Changes to a minibinder against a bacterial 5'-deoxynucleotidase

A tryptophan on a helix was the most distinctive residue of this site on a bacterial 5'-deoxynucleotidase. The surface also offered a methionine, a largely hydrophobic stretch of loop and helix, and several charged side chains.

Target sequence: MDMNNIAKYLYEIGQLKRVKRSGWWMAGITDPESVAEHTFRTAILGYVLASLDGADPAKTAMMCLFHDTGEARINDLHRVSKRYINVGRDEERAITEQVDRLPQEIAANILSFFDDYEGRRSPEGILARDADLLECIVQAREYQVQGYPDTQDWITNCYAGLQTDVAKNLAEACLHTEPKEWWQGLKIK

Starting binder, 66 residues: SDLAEELDKLFTEKEKEVILKQFLIQARSMQQDYGMTAEEVMEFFLKYNPGVLPKSVREALWKAIQ

Here is the predicted structure of the unmutated complex.
């Protein structure tokens, strides 16, 4: 019984591969990343930032991983619609309903990660929010080198929102490192 | 007038294009992968996205997923 409900949850989470980061369309990107792709790298960043800052890397990564799963229901239209609509209550309702058939302990843990992230109640919550913004900076930088100059506004705005020194330092490194260097280093030994 | 008509006046044409594009991608996935009817898809979208479906977008989406 519980396995069927977990399976349904997994199929719903799969919709995040179809939900586009629609703000990138406003910058003219023709095939933007999905929410699933954004969330994956955000969780990696959350782990790394927390490790560097002396916080809990596993907890931070989980906050990053689960913070946008409600977008399977409410979509990702924040950049397009935010000034007219308070999406926070709709997002909380969506994730609550999304997990309500899961085993109680699992659902409670996911909601706790979401609540901590939204309230920035812990060092991990602050770092997870910075990871979200930093992933946006990194993605915008990648689009910029592909020839999309309008993504500079994303870099500027996301950088202004960073709160931790570790996130600001890593953002500076990302902005001064060419995206292609990682594979060029593999050829040179 | 209703919310859909007021949203239609408030959103720019670029914003409406983006909203439509996003909902079409998800709608076609739900129809293809789950066999949902156009009515079921619209009911789902309106339940969770009541404030982001301007009238012109809602009409275009409905026409496209019939």
């Amino acid at each position: 019984m519980d396995m069927n409900n977990i399976a349904k949850y997994l199929y719903e989470i799969g919709q995040l591969k179809r939900v586009k980061r629609s703000g990138w369309w406003m910058a003219g990107i023709t095939d933007p990343e999905s929410v699933a792709e954004h969330t994956f790298r955000t969780a990696i960043l959350g782990y790394v930032l927390a490790s560097l800052d002396g916080a809990d890397p596993a907890k931070t990564a989980m906050m990053c991983l689960f913070h946008d799963t409600g977008e399977a229901r409410i979509n990702d239209l924040h950049r397009v619609s935010k000034r007219y609509i308070n999406v926070g209550r709709d997002e909380e309702r969506a994730i609550t309903e999304q997990v309500d058939r899961l085993p109680q302990e699992i659902a409670a843990n996911i909601l706790s990660f979401f609540d901590d992230y939204e309230g920035r109640r812990s060092p991990e919550g602050i770092l997870a929010r910075d990871a979200d913004l930093l992933e946006c900076i990194v993605q915008a930088r990648e689009y910029q080198v592909q020839g999309y100059p309008d993504t500079q506004d994303w870099i500027t705005n996301c950088y202004a929102g960073l709160q931790t020194d570790v996130a600001k330092n890593l953002a500076e490194a990302c902005l001064h490192t060419e995206p292609k260097e990682w594979w060029q280093g593999l050829k040179i030994k | 007038s209703d919310l859909a008509e007021e949203l239609d006046k408030l959103f720019t044409e670029k914003e409406k294009e983006v909203i439509l594009k996003q909902f079409l991608i998800q709608a076609r996935s739900m129809q293809q992968d789950y066999g949902m009817t156009a009515e079921e898809v619209m009911e789902f979208f309106l339940k969770y996205n009541p404030g982001v479906l301007p009238k012109s977008v809602r009409e275009a989406l409905w026409k496209a997923i019939q």

All structures and outcomes described here were computed, and none was measured in an experiment.

In the starting model, binder helix 2 supplied most of the interface. Its V18, K21, Q22 and I25 gathered around target W25, with Q22 also hydrogen bonding to target N75 and the K20 backbone. Binder L10 and F11 lay against target Y84, while helix 3 reached target R73 and E97. Each step applied changes to the best design so far.

The first step, K21L/F44E/K47E/N49V, was predicted to be deleterious. Binder K21 had rested on target W25, F44 on target R73, and loop residue N49 had hydrogen bonded to the R73 backbone. Binder K47 had only grazed target R93 and E97. The variant could not be placed reliably, so weakened contact around R73 was only a possible explanation.

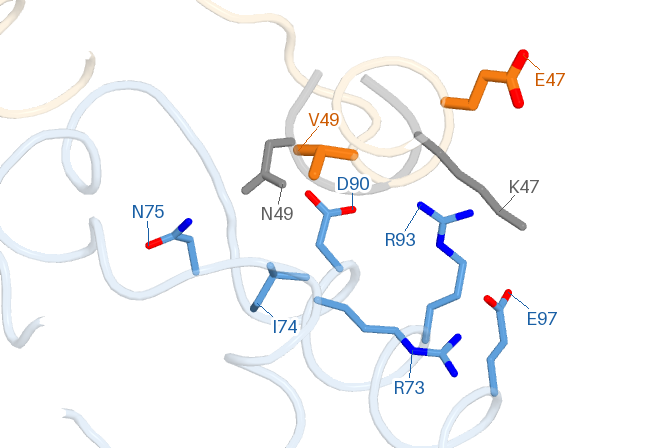
N49V and K47E overlaid on the earlier pose near target R73, I74, R93 and E97, with old side chains gray, new ones orange and target residues blue. Only one of the repeated predictions is pictured each time, with dashes for its possible hydrogen bonds; the description keeps to bonds found in a majority of the models.

K21R/V52K came out neutral in the prediction and was not kept. Arginine lay on target W25 as lysine had. In the binder loop, K52 exchanged contact with target L77 for a salt bridge to target D90, while binder N49 lost its hydrogen bond. Gains and losses may have cancelled.

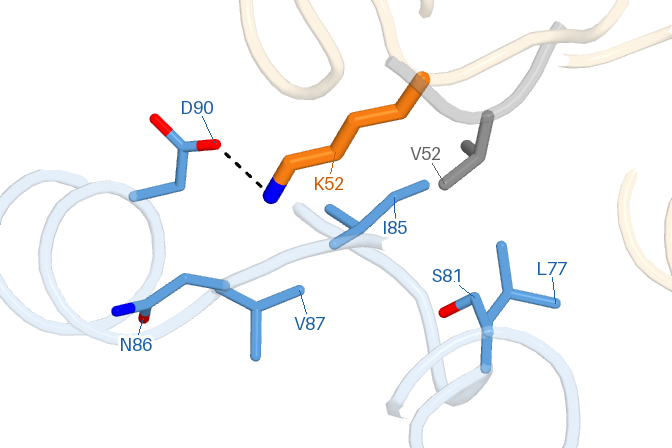
V52K beside target L77, I85 and D90.

The prediction for E15Q/I19Y/I25K/G51L was deleterious, and no dependable complex emerged. The changes removed the charge that had paired binder E15 with target R83, enlarged a side chain against target V80, and put a lysine near target R18 and K20. Any of these could have hurt; binder G51 had made no lasting contact.

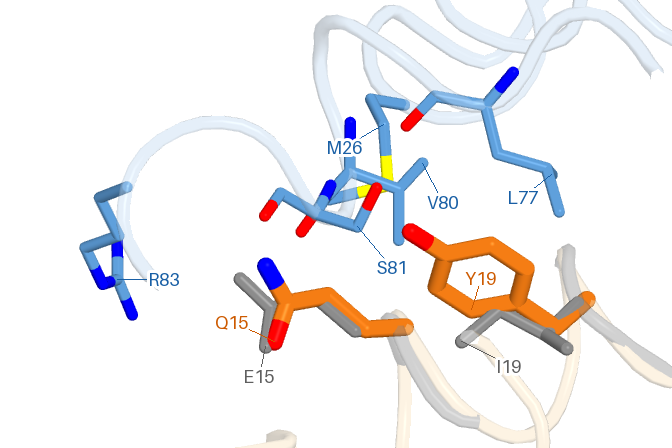
E15Q and I19Y superimposed on the earlier pose, with target M26, V80 and R83.

Q22L/Q26E was also predicted to be deleterious. Both helix 2 glutamines had hydrogen bonded to target N75 and to target backbone. The variant's placement was uncertain, but leucine cannot make such bonds, and glutamate would bring a charge in place of the amide's donor group.

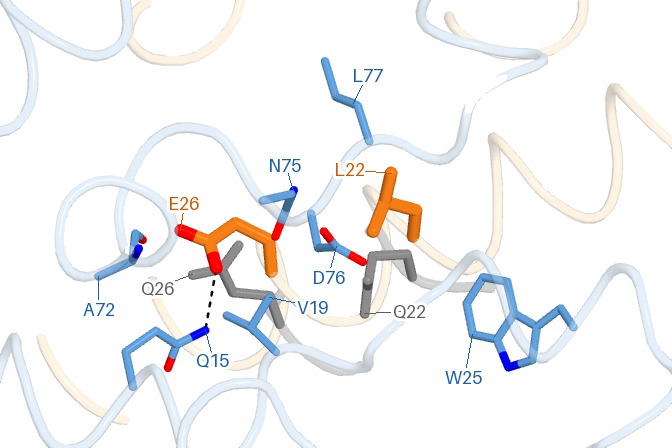
Q22L and Q26E among target V19, W25, A72, N75 and L77.

With K14M/I19S, the computed effect was deleterious. Early in helix 2, K14 had leaned on target M26 and I19 on target V80. Serine would probably cover that valine poorly, although there was no trustworthy model to confirm this.

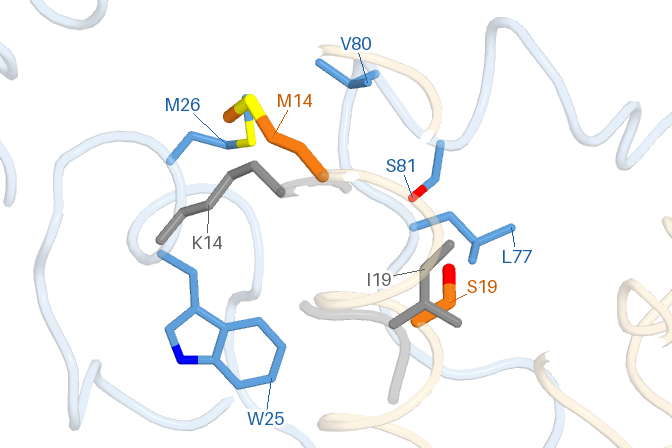
I19S and K14M near target M26 and V80.

F11Y/F23Y, adding a hydroxyl to each ring, was predicted to be deleterious. Binder F11 had sat against target S81 and Y84, and F23 against target L77. The variant found no convincing position, perhaps because a polar group was costly to bury at one of these spots.

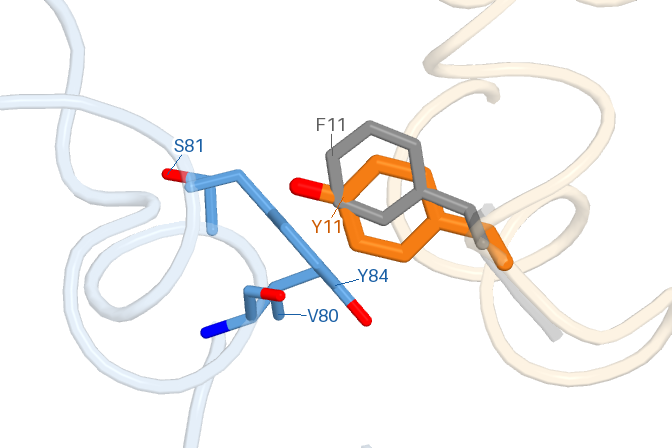
F11Y laid onto the earlier pose beside target V80, S81 and Y84.

S29G was predicted to be beneficial and became the best design so far. The helix 2 serine had hydrogen bonded to target Q15 and touched target R18, whereas glycine bonded to R18 through its backbone. Glycine usually costs a helix stability, so a closer fit may have compensated, even though binder Q26 lost its bond to the target A72 backbone.

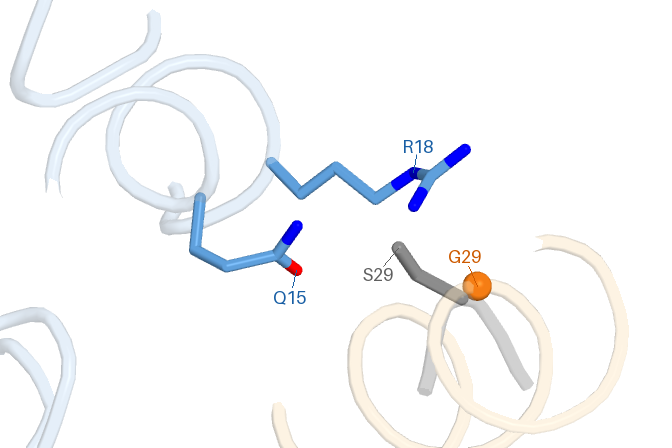
S29G next to target Q15 and R18.

On that background, Y48H had a deleterious predicted effect. The helix 3 tyrosine had lain against target R73 while hydrogen bonding to both R73 and E97. Histidine kept the packing but neither bond, presumably because it was too short to stand in for the hydroxyl.

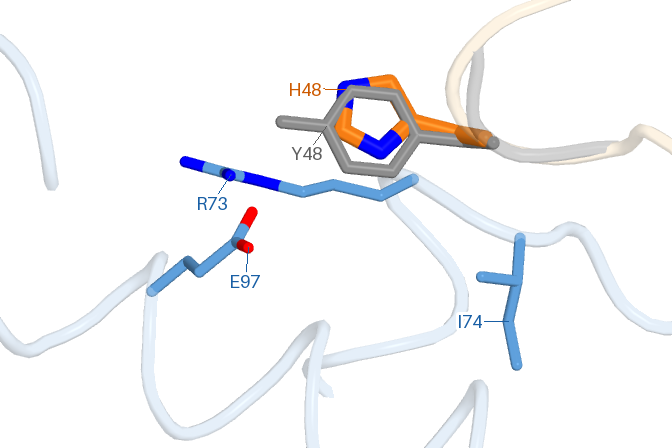
Y48H with target R73, I74 and E97.

K21I/Y48F was likewise predicted to be deleterious. Isoleucine still touched target W25 and phenylalanine still touched target R73, but the hydrogen bonds to R73 and E97 disappeared again. Together with the histidine result, this pointed to the tyrosine hydroxyl, though K21I may have contributed.

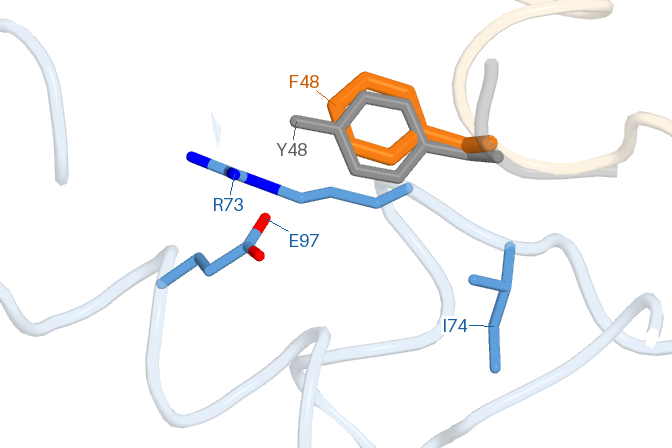
Y48F with target R73, I74 and E97.

For Y34R, the prediction was strongly deleterious. This helix 2 tyrosine had both rested on target Q15 and hydrogen bonded to it, and with arginine there the binder had no well-defined placement. A flexible, charged chain apparently could not replace the ring and its hydroxyl.

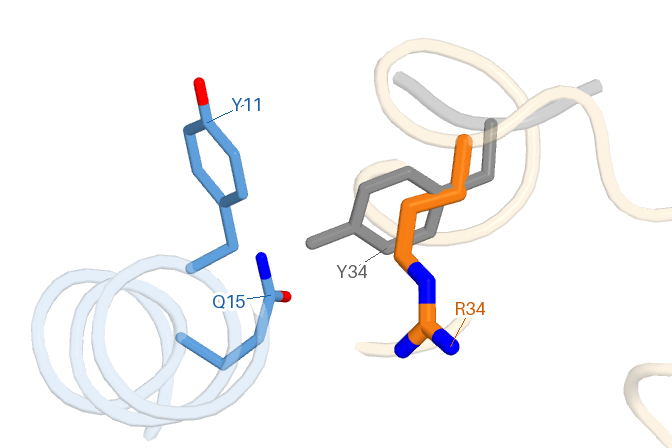
Y34R overlaid on the earlier pose near target Y11 and Q15.

Q26V/V52H was predicted to be beneficial, and both changes were carried forward. Binder Q26 had by now only brushed the target, whereas valine settled against target R18 and V19. Binder position 52 moved from target L77 to I85 and V87, with histidine hydrogen bonding to target D90. Better packing at either position could have outweighed the loss of the bond from binder Q22 to target N75.

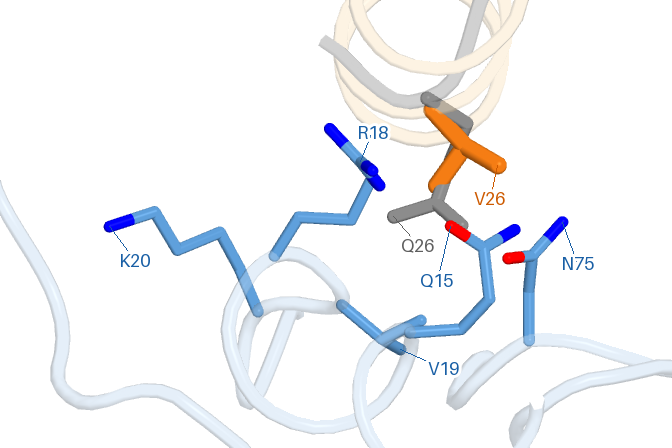
Q26V among target R18, V19 and N75.

L10K/I25L, also beneficial by prediction, was kept in turn. In helix 1, lysine preserved the packing and backbone hydrogen bond that leucine had made with target Y84. Binder L25 reached target K20 as well as W25. That added contact was a plausible cause, but the changes were not tested separately.

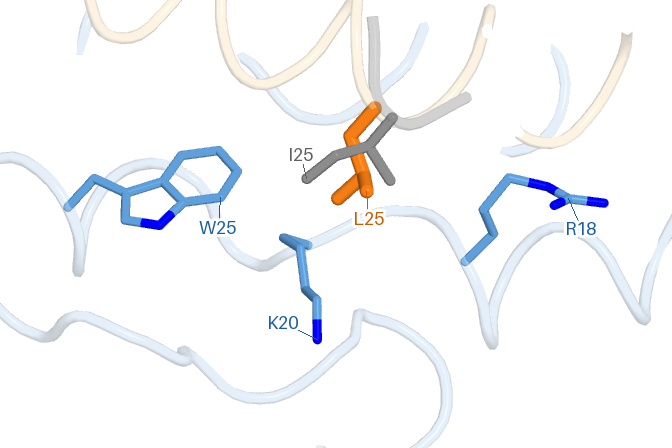
I25L beside target R18, K20 and W25.

A4S was predicted to be neutral and was set aside. Neither alanine nor serine at this helix 1 position held any contact with the target, which fitted the result despite small shifts elsewhere.

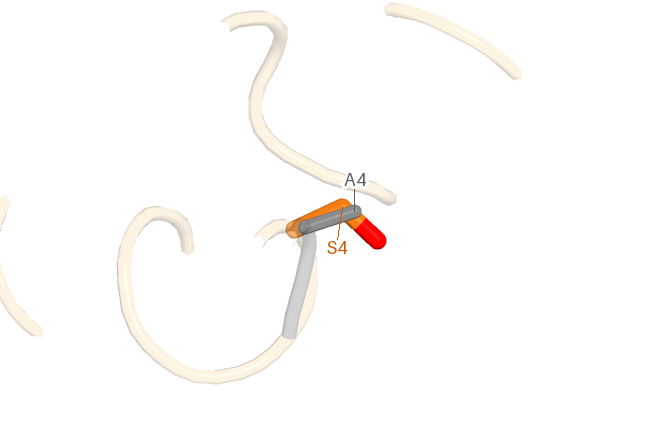
A4S, with no target residue near enough to draw.

The computed effect of F11Y/G29N was strongly deleterious. The tyrosine gained a hydrogen bond to the target S81 backbone but left target I85. The asparagine bonded to target R18, while binder V26 lost its packing against target R18 and V19. A side chain at position 29 may have pushed its neighbour away; in any case, new hydrogen bonds did not make a better design.

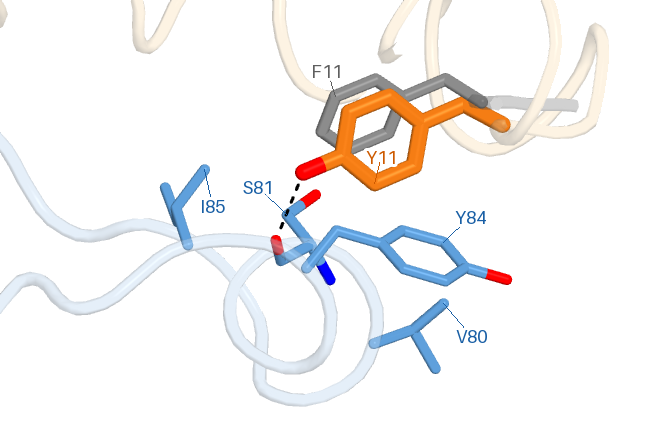
F11Y near target S81, Y84 and I85.

K21Y/F23H was predicted to be strongly deleterious as well. Tyrosine stayed on target W25, but histidine traded the phenylalanine's packing against target N75 and L77 for a hydrogen bond to N75. Farther along the helix, binder Y34 lost hold of target Q15. Either loss might have accounted for the decline.

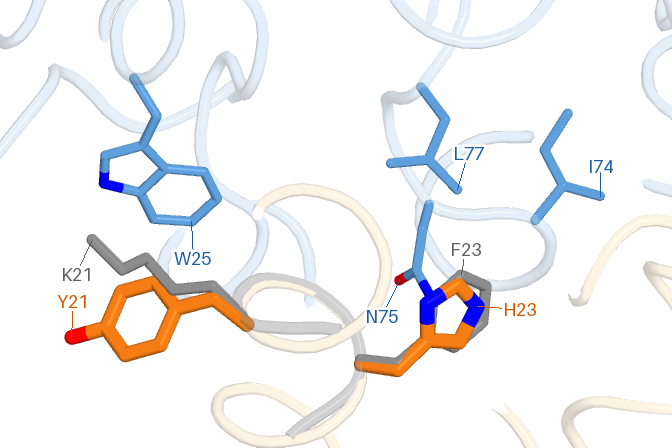
F23H and K21Y with target W25, N75 and L77.

V18L/K21Y/F23L/G29E gave a strongly deleterious prediction, with no reliable arrangement of the complex. Binder V18 had fitted against target S22, W25 and M26, where leucine might have been crowded. The step also altered the neighbouring W25 contact, removed the ring over target L77 and added bulk beside target R18, so no single change could be blamed.

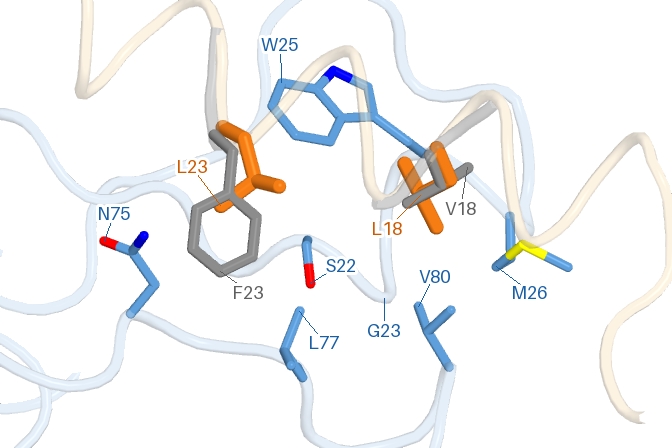
V18L and F23L superimposed on the earlier pose, with target S22, W25, M26, N75 and L77.

Q31M was neutral in the prediction and was not retained. Although it belonged to helix 2, this position made no sustained target contact with either side chain.

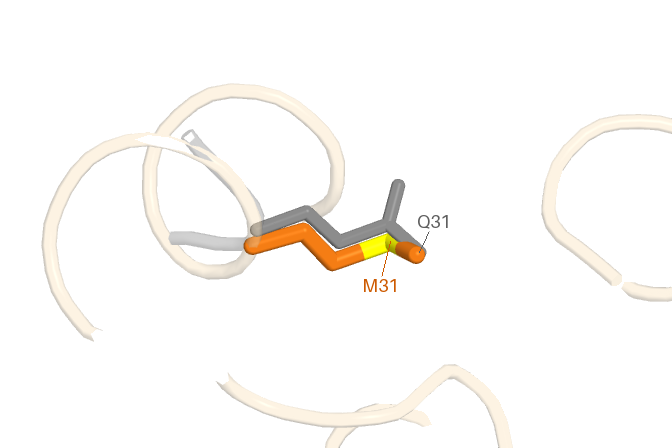
Q31M, with no target residue within drawing distance.

A4S/V26T/Q31M/L46E was predicted to be beneficial, and the whole set was kept. Threonine, similar in shape to valine, preserved the packing on target R18 and V19 and added a hydrogen bond to target N75. Binder positions 4, 31 and 46 stayed off the interface, and A4S and Q31M had each been neutral alone. V26T was therefore the likeliest contributor, though L46E in helix 3 or a joint effect could not be excluded.

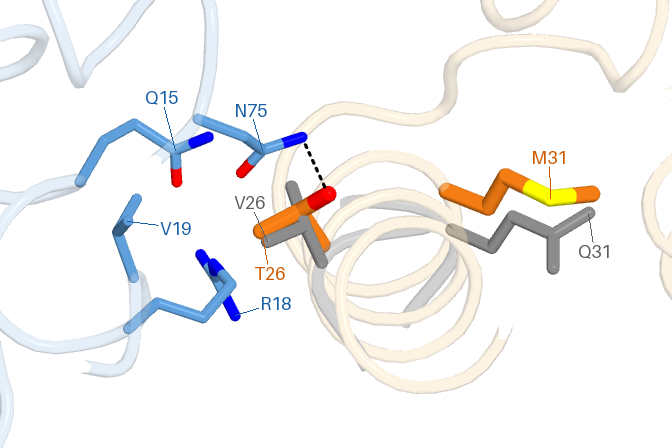
V26T and Q31M, with target Q15, R18, V19 and N75.

That step produced the best design overall, predicted to be far better than the start and differing from it by A4S/L10K/I25L/Q26T/S29G/Q31M/L46E/V52H.

Final sequence: SDLSEELDKKFTEKEKEVILKQFLLTARGMMQDYGMTAEEVMEFFEKYNPGHLPKSVREALWKAIQ

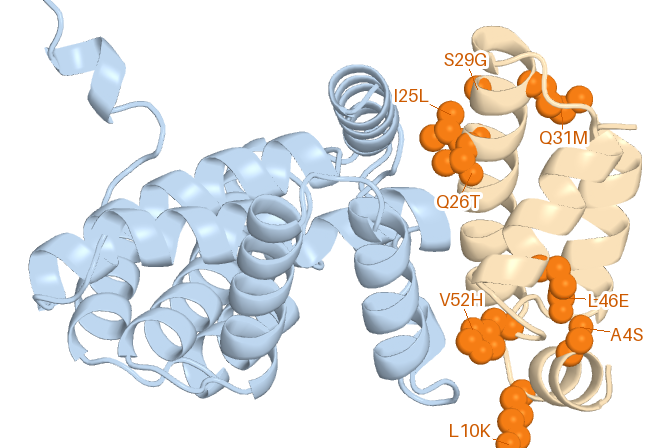
The whole final complex, with the target pale blue, the binder pale orange and side chains that differ from the start as orange spheres.

The predictions favored a binder whose helix 2 fitted closely along the target: V18 and K21 on target W25, L25 on target K20, hydrophobic I19 and F23 over target L77, and Q22 bonding to the target backbone at K20 and D76. They favored a compact, branched residue at binder position 26, with threonine also reaching target N75, and glycine at 29. Around this core, binder L7, K10 and F11 covered target Y84, H52 touched target I85, and E15, D33 and K47 paired with target R83, R18 and E97, respectively.

Single changes gave the clearest support to binder G29 and to the tyrosines Y34, against target Q15, and Y48, bonded to target R73 and E97. Replacing either tyrosine was disfavored. So, on the less direct evidence of combined changes, were tyrosine at binder position 11, larger residues at 29, and replacements of I19, Q22 or F23. Overall, the predictions favored adding a hydrogen bond where the existing packing survived, and avoiding one that came at its expense.